Q: What is the target?

A: It is a PAS domain S-box protein from Xanthomonas, possibly just one domain of it. The binder is an 80-residue minibinder.

Q: These are the starting sequences.

Target: MRLSHLLGRVFSFWGRGLQHKVAAVDRVMAVIEFDLDGRILDANSNFLALMGYRLDEVVGQHHRMFVTAADRDSESYRHFWEGLRRGDFNAGRFCRLDRRGHEVWINASY

Binder: SPAYVARRRGGRVVQLGRPGEPPRIRGYVHLDFPGARRRYEEVYEEIRRLAEANPDDEDLRALYEFFAFQLELVRRMLPQ

This is the structural model for those sequences.
Amino acid sequence: MRLSHLLGRVFSFWGRGLQHKVAAVDRVMAVIEFDLDGRILDANSNFLALMGYRLDEVVGQHHRMFVTAADRDSESYRHFWEGLRRGDFNAGRFCRLDRRGHEVWINASY
Amino acid sequence: SPAYVARRRGGRVVQLGRPGEPPRIRGYVHLDFPGARRRYEEVYEEIRRLAEANPDDEDLRALYEFFAFQLELVRRMLPQ
């Protein structure tokens, strides 16, 4: 009842708490999911609209596709991924590139 | 789609994946639009009420704690 009727189309794949999580997150956040190597596994419609991509254009690509040329080869970017692999929390304001190569400044947490 | 659960561990939020799958990293971009902070607060209140109505649901409690934490970030980063 609370599970399937609150979330609808996601009920068949996920449990009750996860259904609430997906619905709530989608109302306020753009979300992207990676493996530990930084390869993109999934993204919600908010993220795709924000960055100007379709899902099939990003899945399997590396997060570096959204990073400026100066930053993607930097020691800071390497440390960013090393920290995330360790489970370190990271939050702040980041400069990213959308599909057309324009800078998008985002407030994000990982 | 894989399940997501956030848990605290020694003062850190640790993301958990599905059993038998490698861990995943999630990035959350806080949407910034007029009234975004109010929408975050509305969603947080809805989650709080669900968690209170279901006190034995660990996933709802984790979601409540997740949103409580995210709302603190939003309050610092997104104007009213």

Where is the site?

A: The binder's third strand pairs with the target's backbone along V28 to F34 and at N107 and S109. Its two helices cover the target's H20 to M29 stretch and reach target F89. All structures and binding effects here are computed, not measured. Mutations are always in the binder, and each trial is compared with the parent, the best design so far.

Q: Characterise the binding outcome of Q15H/H30Y.

A: Predicted binding is essentially unchanged, so the starting design remains the parent. On the third strand, Y30 keeps histidine's contacts with target M29 and N107, reaches target A108 and hydrogen-bonds to target S109. On the second, H15 loses a faint contact with target Y110. Binder L31, R39 and Q70 lose hydrogen bonds, which may offset the tyrosine's gains.

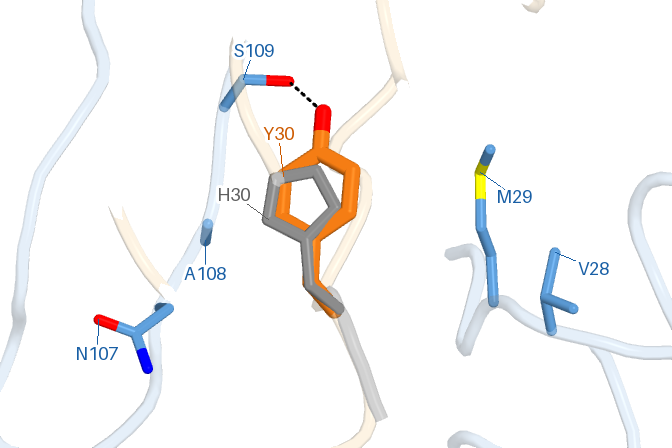
H30Y near target M29, N107, A108 and S109, with the old side chain gray, the new one orange and target residues blue. Here and below, any dashes link polar atoms that lie close in one sampled model; the description keeps to bonds found in a majority of the models.

Q: Is R26N harmful or helpful?

A: Neither, by prediction, and the parent stays. On the third strand, R26 forms a salt bridge with target E33, whereas the short, neutral asparagine only brushes the surface. The bridge seems dispensable, perhaps because binder R24 also pairs with that glutamate.

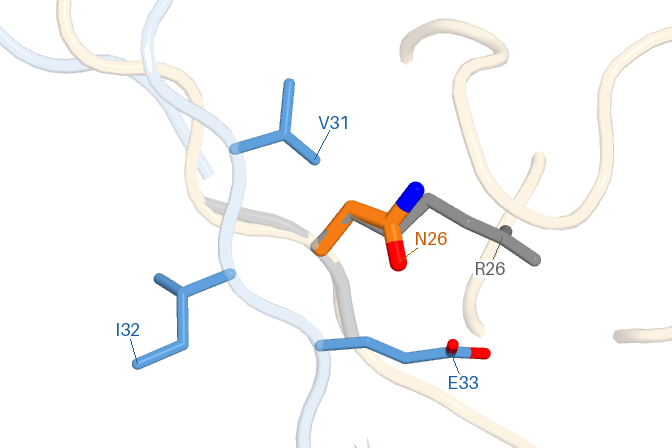
R26N beside target V31, I32 and E33.

Q: Does L31W make the binder–target association less stable?

A: Yes, it is predicted to be much less stable, and the mutation is dropped. At the end of the third strand, L31 makes a backbone hydrogen bond to target V28 and nestles against target V28, M29 and N46. Tryptophan holds none of these contacts and the binder moves, suggesting that the ring is too large for the space.

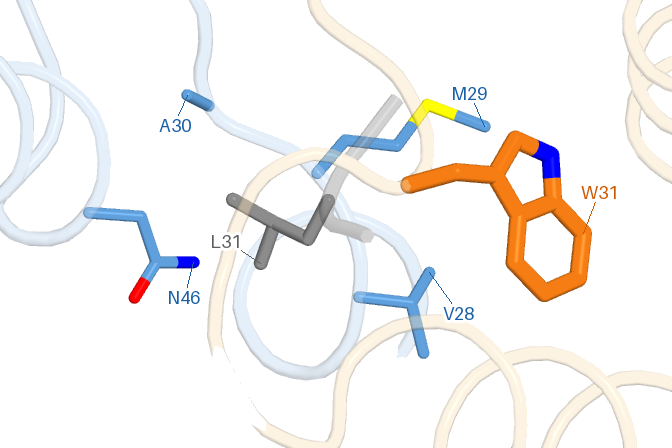
L31W among target V28, M29, A30 and N46.

Q: What is the binding outcome of I25L/L31I?

A: Predicted binding is impaired, so neither is kept. L25 preserves isoleucine's backbone bond to target F34 and its hydrophobic contacts with target F34, L36, W81 and L84. I31 touches target A30 and N46 but loses target M29 and the backbone bond to target V28. Branching next to the backbone may fit poorly at 31, though the pair does not isolate that.

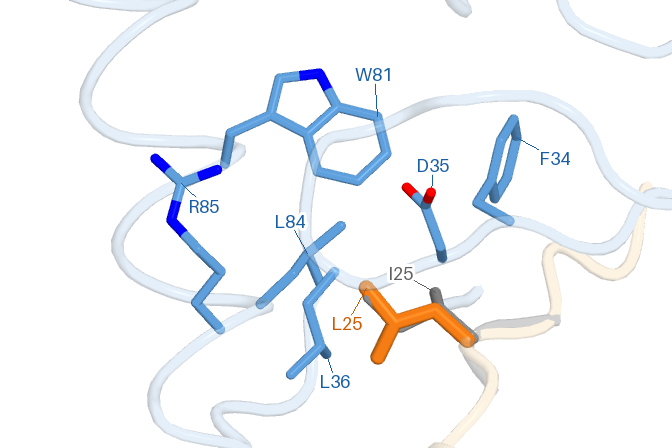
I25L near target F34, L36, W81 and L84.

Q: Is R26N/H30Y harmful or helpful?

A: Helpful, the prediction says, and this becomes the parent. N26 again gives up the bridge to target E33, while Y30 lies against target N107, A108 and S109, taking over from binder Q70 as the hydrogen-bond partner of that serine. Binder R9, V14 and L60 gain contacts with target G87, F89 and K21, respectively. Neither mutation helped in its earlier trial, so the benefit may depend on the combination.

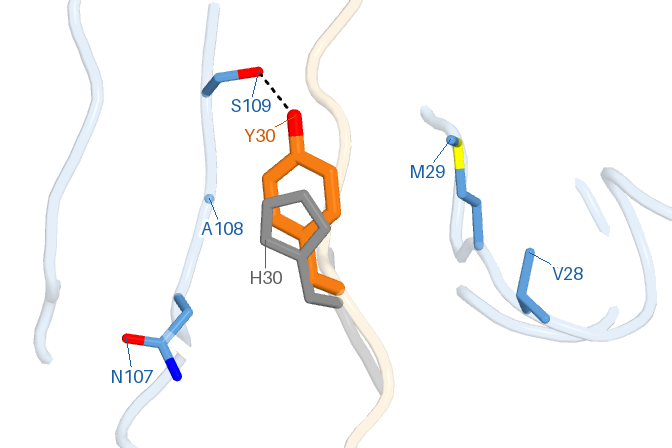
H30Y alongside target M29, N107, A108 and S109.

Q: Does Q15I/M77G make the association less stable?

A: Yes, predicted stability falls sharply, and both are discarded. M77, on the second helix, rests against target A91, G92 and N107. Glycine has no side chain to do so and tends to destabilise helices. I15 loses only a marginal contact with target Y110, making M77G the likelier cause, though it is not tested alone.

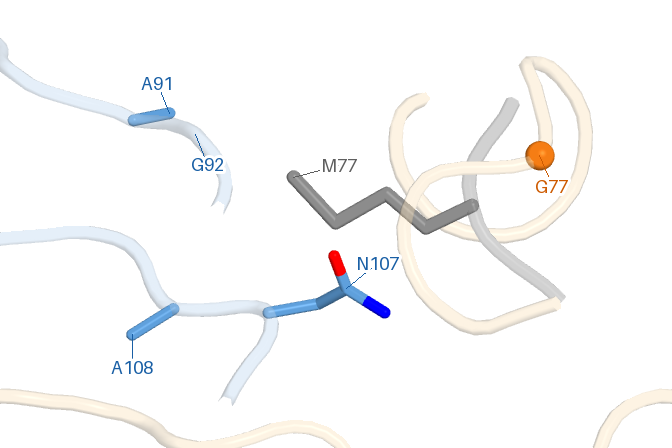
M77G opposite target A91, G92 and N107.

Q: Characterise the binding outcome of F67D/Q70S.

A: Binding is predicted to be greatly impaired, so the parent stands. On the second helix, F67 covers target V25 and M29, and Q70 also touches M29. Those contacts vanish and the binder shifts, although S70 gains a hydrogen bond to target S109. A charged aspartate probably suits this nonpolar patch badly, but the serine may contribute too.

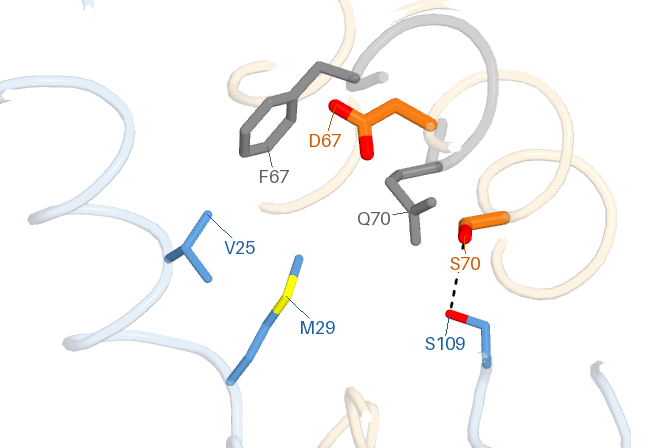
F67D/Q70S with target V25, M29 and S109.

Q: Does Y30F harm or help?

A: It harms predicted binding and is not kept. Phenylalanine retains the ring contacts with target N107, A108 and S109 and adds target M29, but has no hydroxyl to bond with S109. Binder Q70 takes up that bond, yet the binder moves and loses its R9 and V14 contacts with the target's G87–F89 loop. The hydroxyl appears to help set its position.

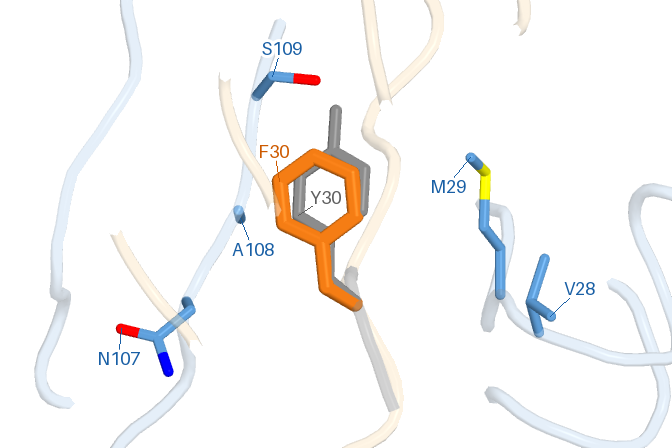
Y30F next to target M29, N107, A108 and S109.

Q: Is the association less stable with P2D/F67M?

A: No, predicted stability is about the same, and the parent is retained. Position 2, in the N-terminal loop, makes no lasting target contact either way. M67 only grazes target V25, V28 and M29, yet is tolerated. Set beside the aspartate variant, this suggests that hydrophobic character matters more at 67 than a ring.

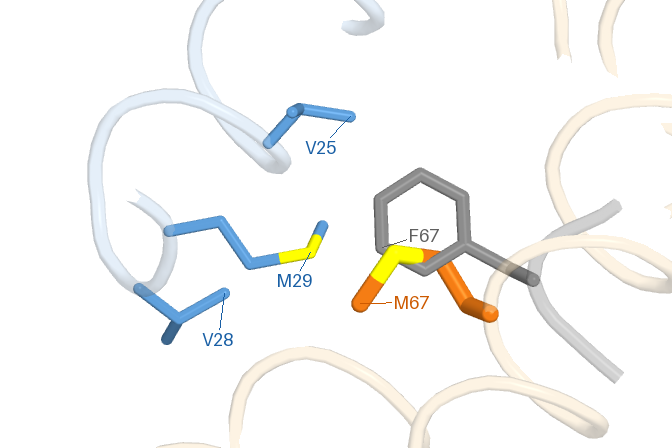
F67M facing target V25, V28 and M29.

Q: Describe the binding outcome of F66E.

A: Predicted binding is severely impaired, and the mutation is rejected. F66, on the second helix, leans on target M29. Glutamate loses that contact, and the binder settles differently, with R9 and V14 again leaving the target's loop. A charge is presumably a poor replacement for a ring shielding methionine.

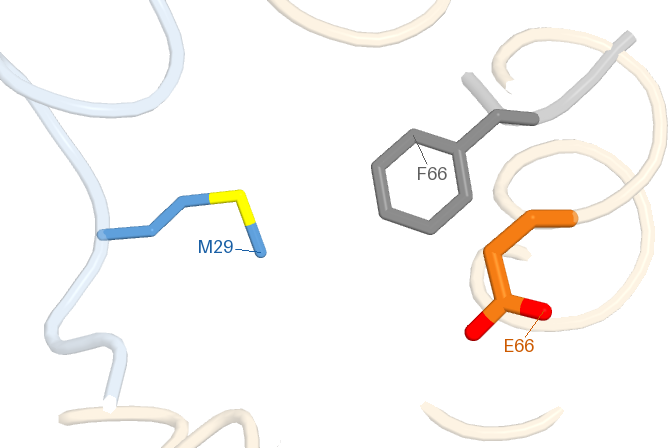
F66E near target M29.

Q: Is Y30S harmful or helpful?

A: Very harmful, according to the prediction, so tyrosine stays. Serine keeps the backbone bond to target N107 but loses the ring's contacts across target N107 to S109. Its own hydroxyl makes no bond to target S109, probably for lack of reach. The loss exceeds that with phenylalanine, suggesting that the ring itself contributes.

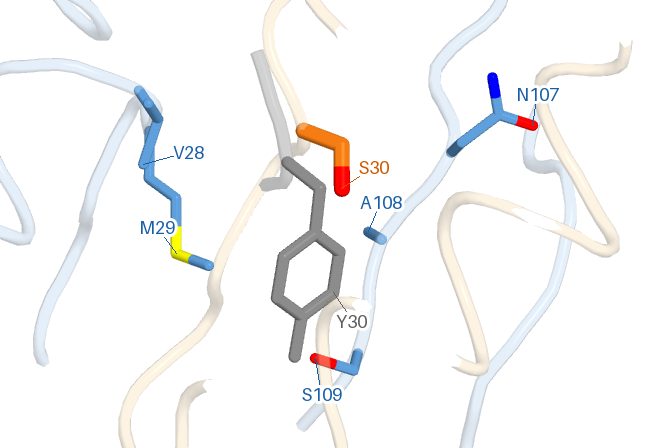
Y30S beside target N107, A108 and S109.

Q: Does R24F/V29R make the association less stable?

A: Yes, the predicted loss is large, and both are dropped. In the parent, loop residue R24 pairs with target E33 and touches target L41, while V29, on the third strand, sits among target A30, F47, L50 and I106. The variant has no reliable modelled placement, so its contacts are unknown. Arginine could plausibly clash in that hydrophobic pocket, but the two effects cannot be separated.

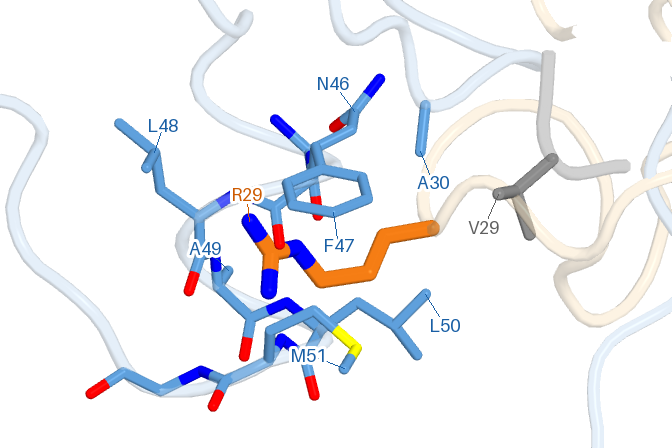
V29R near target A30, F47 and L50, with the variant overlaid on the parent's position.

Q: Characterise the binding outcome of I25M/V43K.

A: Binding is expected to be much weaker, and the parent is unchanged. M25 keeps the backbone bond to target F34 and stays against target W81 and L84, trading target L36 for F34's side of the patch. On the first helix, K43 touches target V28 where valine touched target A24, and binder L31 loses target V28 and M29. Lysine may disturb this nonpolar cluster, though methionine could share the blame.

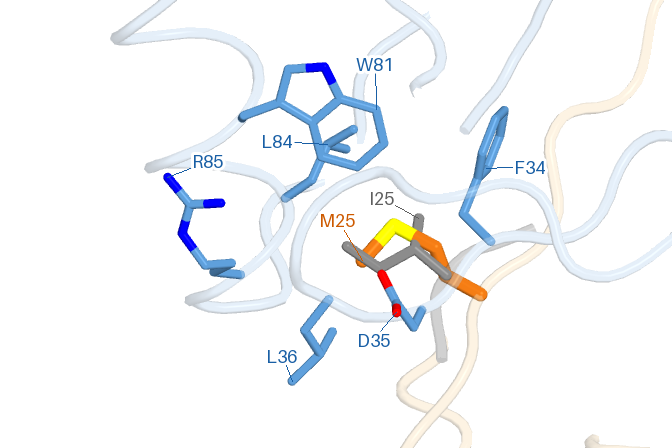
I25M among target F34, L36, W81 and L84.

Q: Is V14I/Y30Q harmful or helpful?

A: Strongly harmful in the prediction, so neither is carried forward. I14, on the second strand, loses valine's contact with target F89. Like serine, Q30 keeps only the backbone bond to target N107. This fits a need for a ring at 30, although V14I may add to the loss.

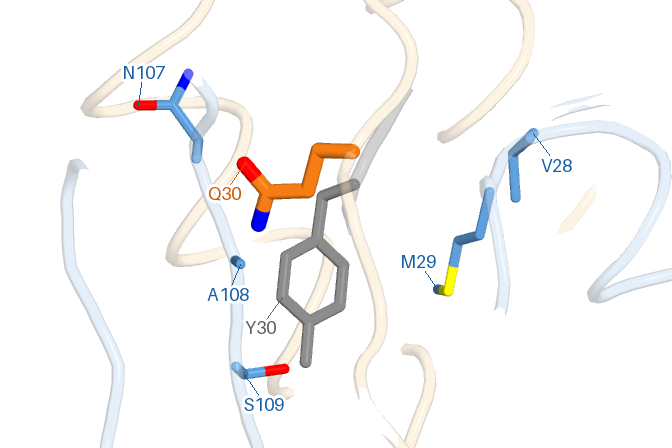
Y30Q alongside target N107, A108 and S109.

Q: Does Q70H make the association less stable?

A: No, it is predicted to become more stable, and this is the new parent. Histidine touches target M29 from the second helix, just as glutamine does, while binder Y40 and F67 lose contact with that methionine. A flat ring may fit there better, but the contacts do not explain the gain.

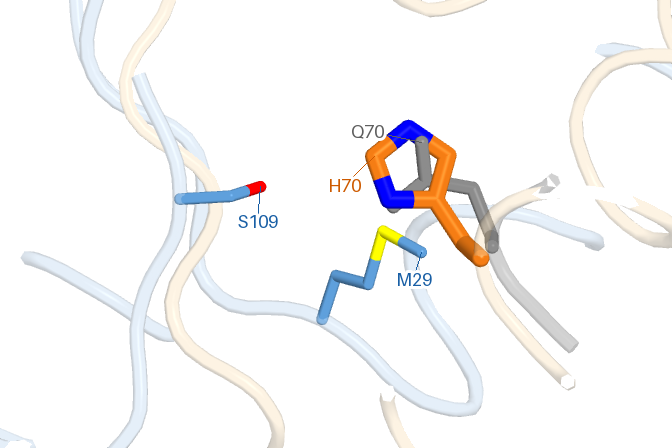
Q70H near target M29 and S109.

Q: What is the binding outcome of R24H?

A: Predicted binding hardly changes, so arginine stays. Histidine gives up the salt bridge to target E33 and only skims target E33, F34 and L41. Binder R18 also loses its bridge to target D42. These charge pairs seem to add little, perhaps because water competes for them.

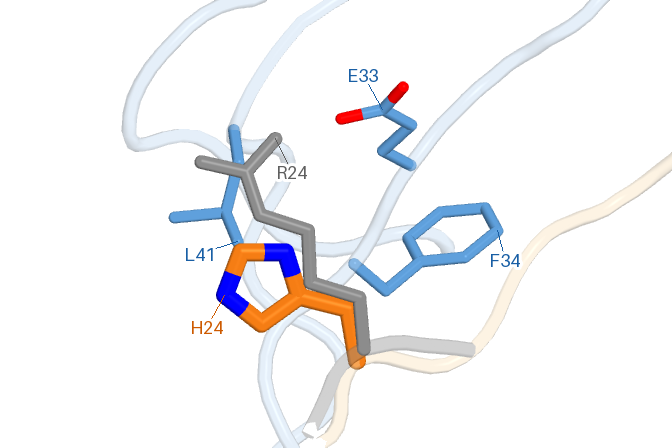
R24H beside target E33, F34 and L41.

Q: Is L63K harmful or helpful?

A: It is predicted to be very harmful and is discarded. L63, on the second helix, lies against target K21, whereas lysine contacts target H20. The binder is displaced, and its R18 loses salt bridges to target E33 and D42. Repulsion from target K21 and the loss of a hydrophobic side chain are both plausible causes.

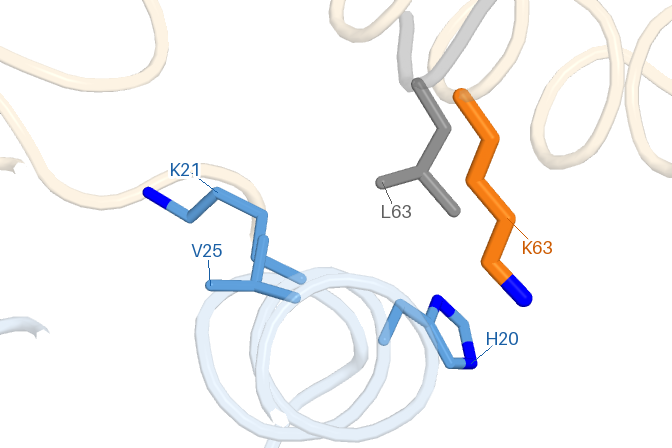
L63K near target H20, K21 and V25.

Q: Does D59E make the association less stable?

A: No, computed stability is much the same, and the parent holds. At the start of the second helix, either acid touches target K21 and forms a salt bridge with it. The flexible lysine can probably accommodate both lengths.

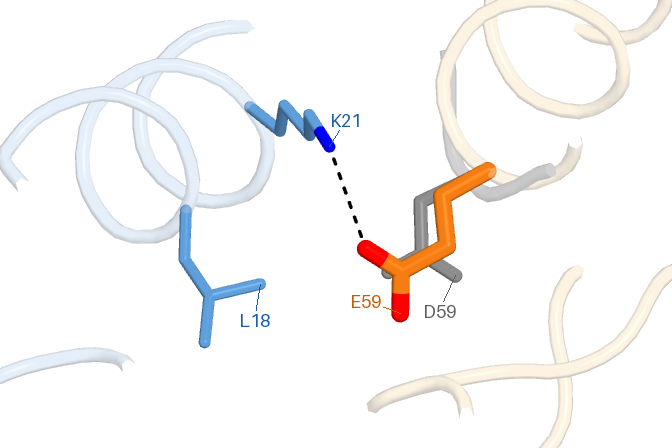
D59E with target L18 and K21.

Q: Characterise the binding outcome of V29G/L78I.

A: Predicted binding is about the same, so neither is adopted. G29 keeps the backbone bond to target A30 but loses valine's contacts with target A30, F47, L50 and I106. In the C-terminal loop, residue 78 only grazes target N107 either way. The contacts do not explain why emptying the pocket costs so little, but backbone pairing may matter more here than filling it.

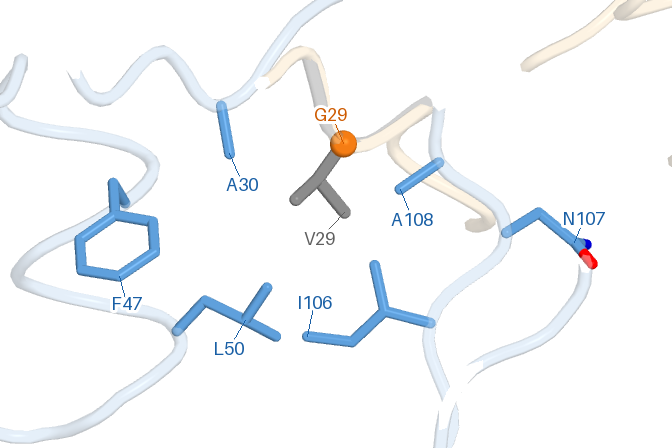
V29G among target A30, F47, L50 and I106.

Q: Which design is best overall?

A: The one carrying R26N/H30Y/Q70H, which is predicted to bind far better than the start.

Its sequence: SPAYVARRRGGRVVQLGRPGEPPRINGYVYLDFPGARRRYEEVYEEIRRLAEANPDDEDLRALYEFFAFHLELVRRMLPQ

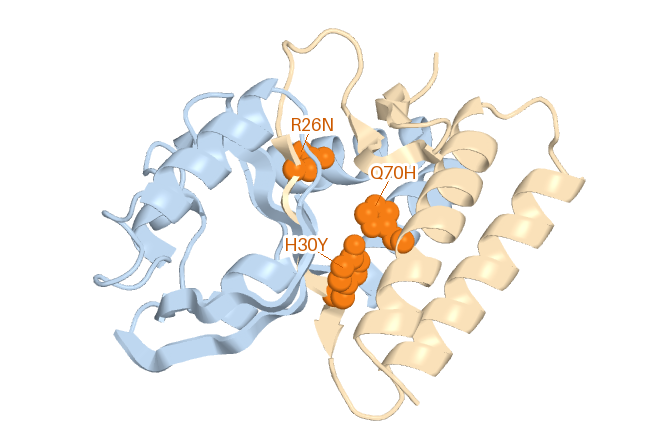
The final complex, with the target pale blue, the binder pale orange and the side chains that differ from the start as orange spheres.

Q: What does this target want from a binder?

A: The predictions favor a strand that pairs with the target's backbone, flanked by hydrophobic helix residues. On that strand they favor tyrosine at binder 30, offering a ring to target N107 through S109 and a hydroxyl to S109, in combination with asparagine at 26. Leucine is preferred at 31, and isoleucine at 25 is not bettered.

On the helices, they favor phenylalanine at binder 66 and histidine at 70 against target M29, phenylalanine or methionine at 67, and leucine at 63. Evidence for keeping binder V14, V43 and M77 is less direct, coming from paired mutations.

The salt bridges from binder 24 and 26 appear individually dispensable, either acid serves at 59, and 29 tolerates glycine. The predictions argue against tryptophan at 31, against losing the ring at 30, and against charges at 63 and 66, and probably at 29, 43 and 67 as well.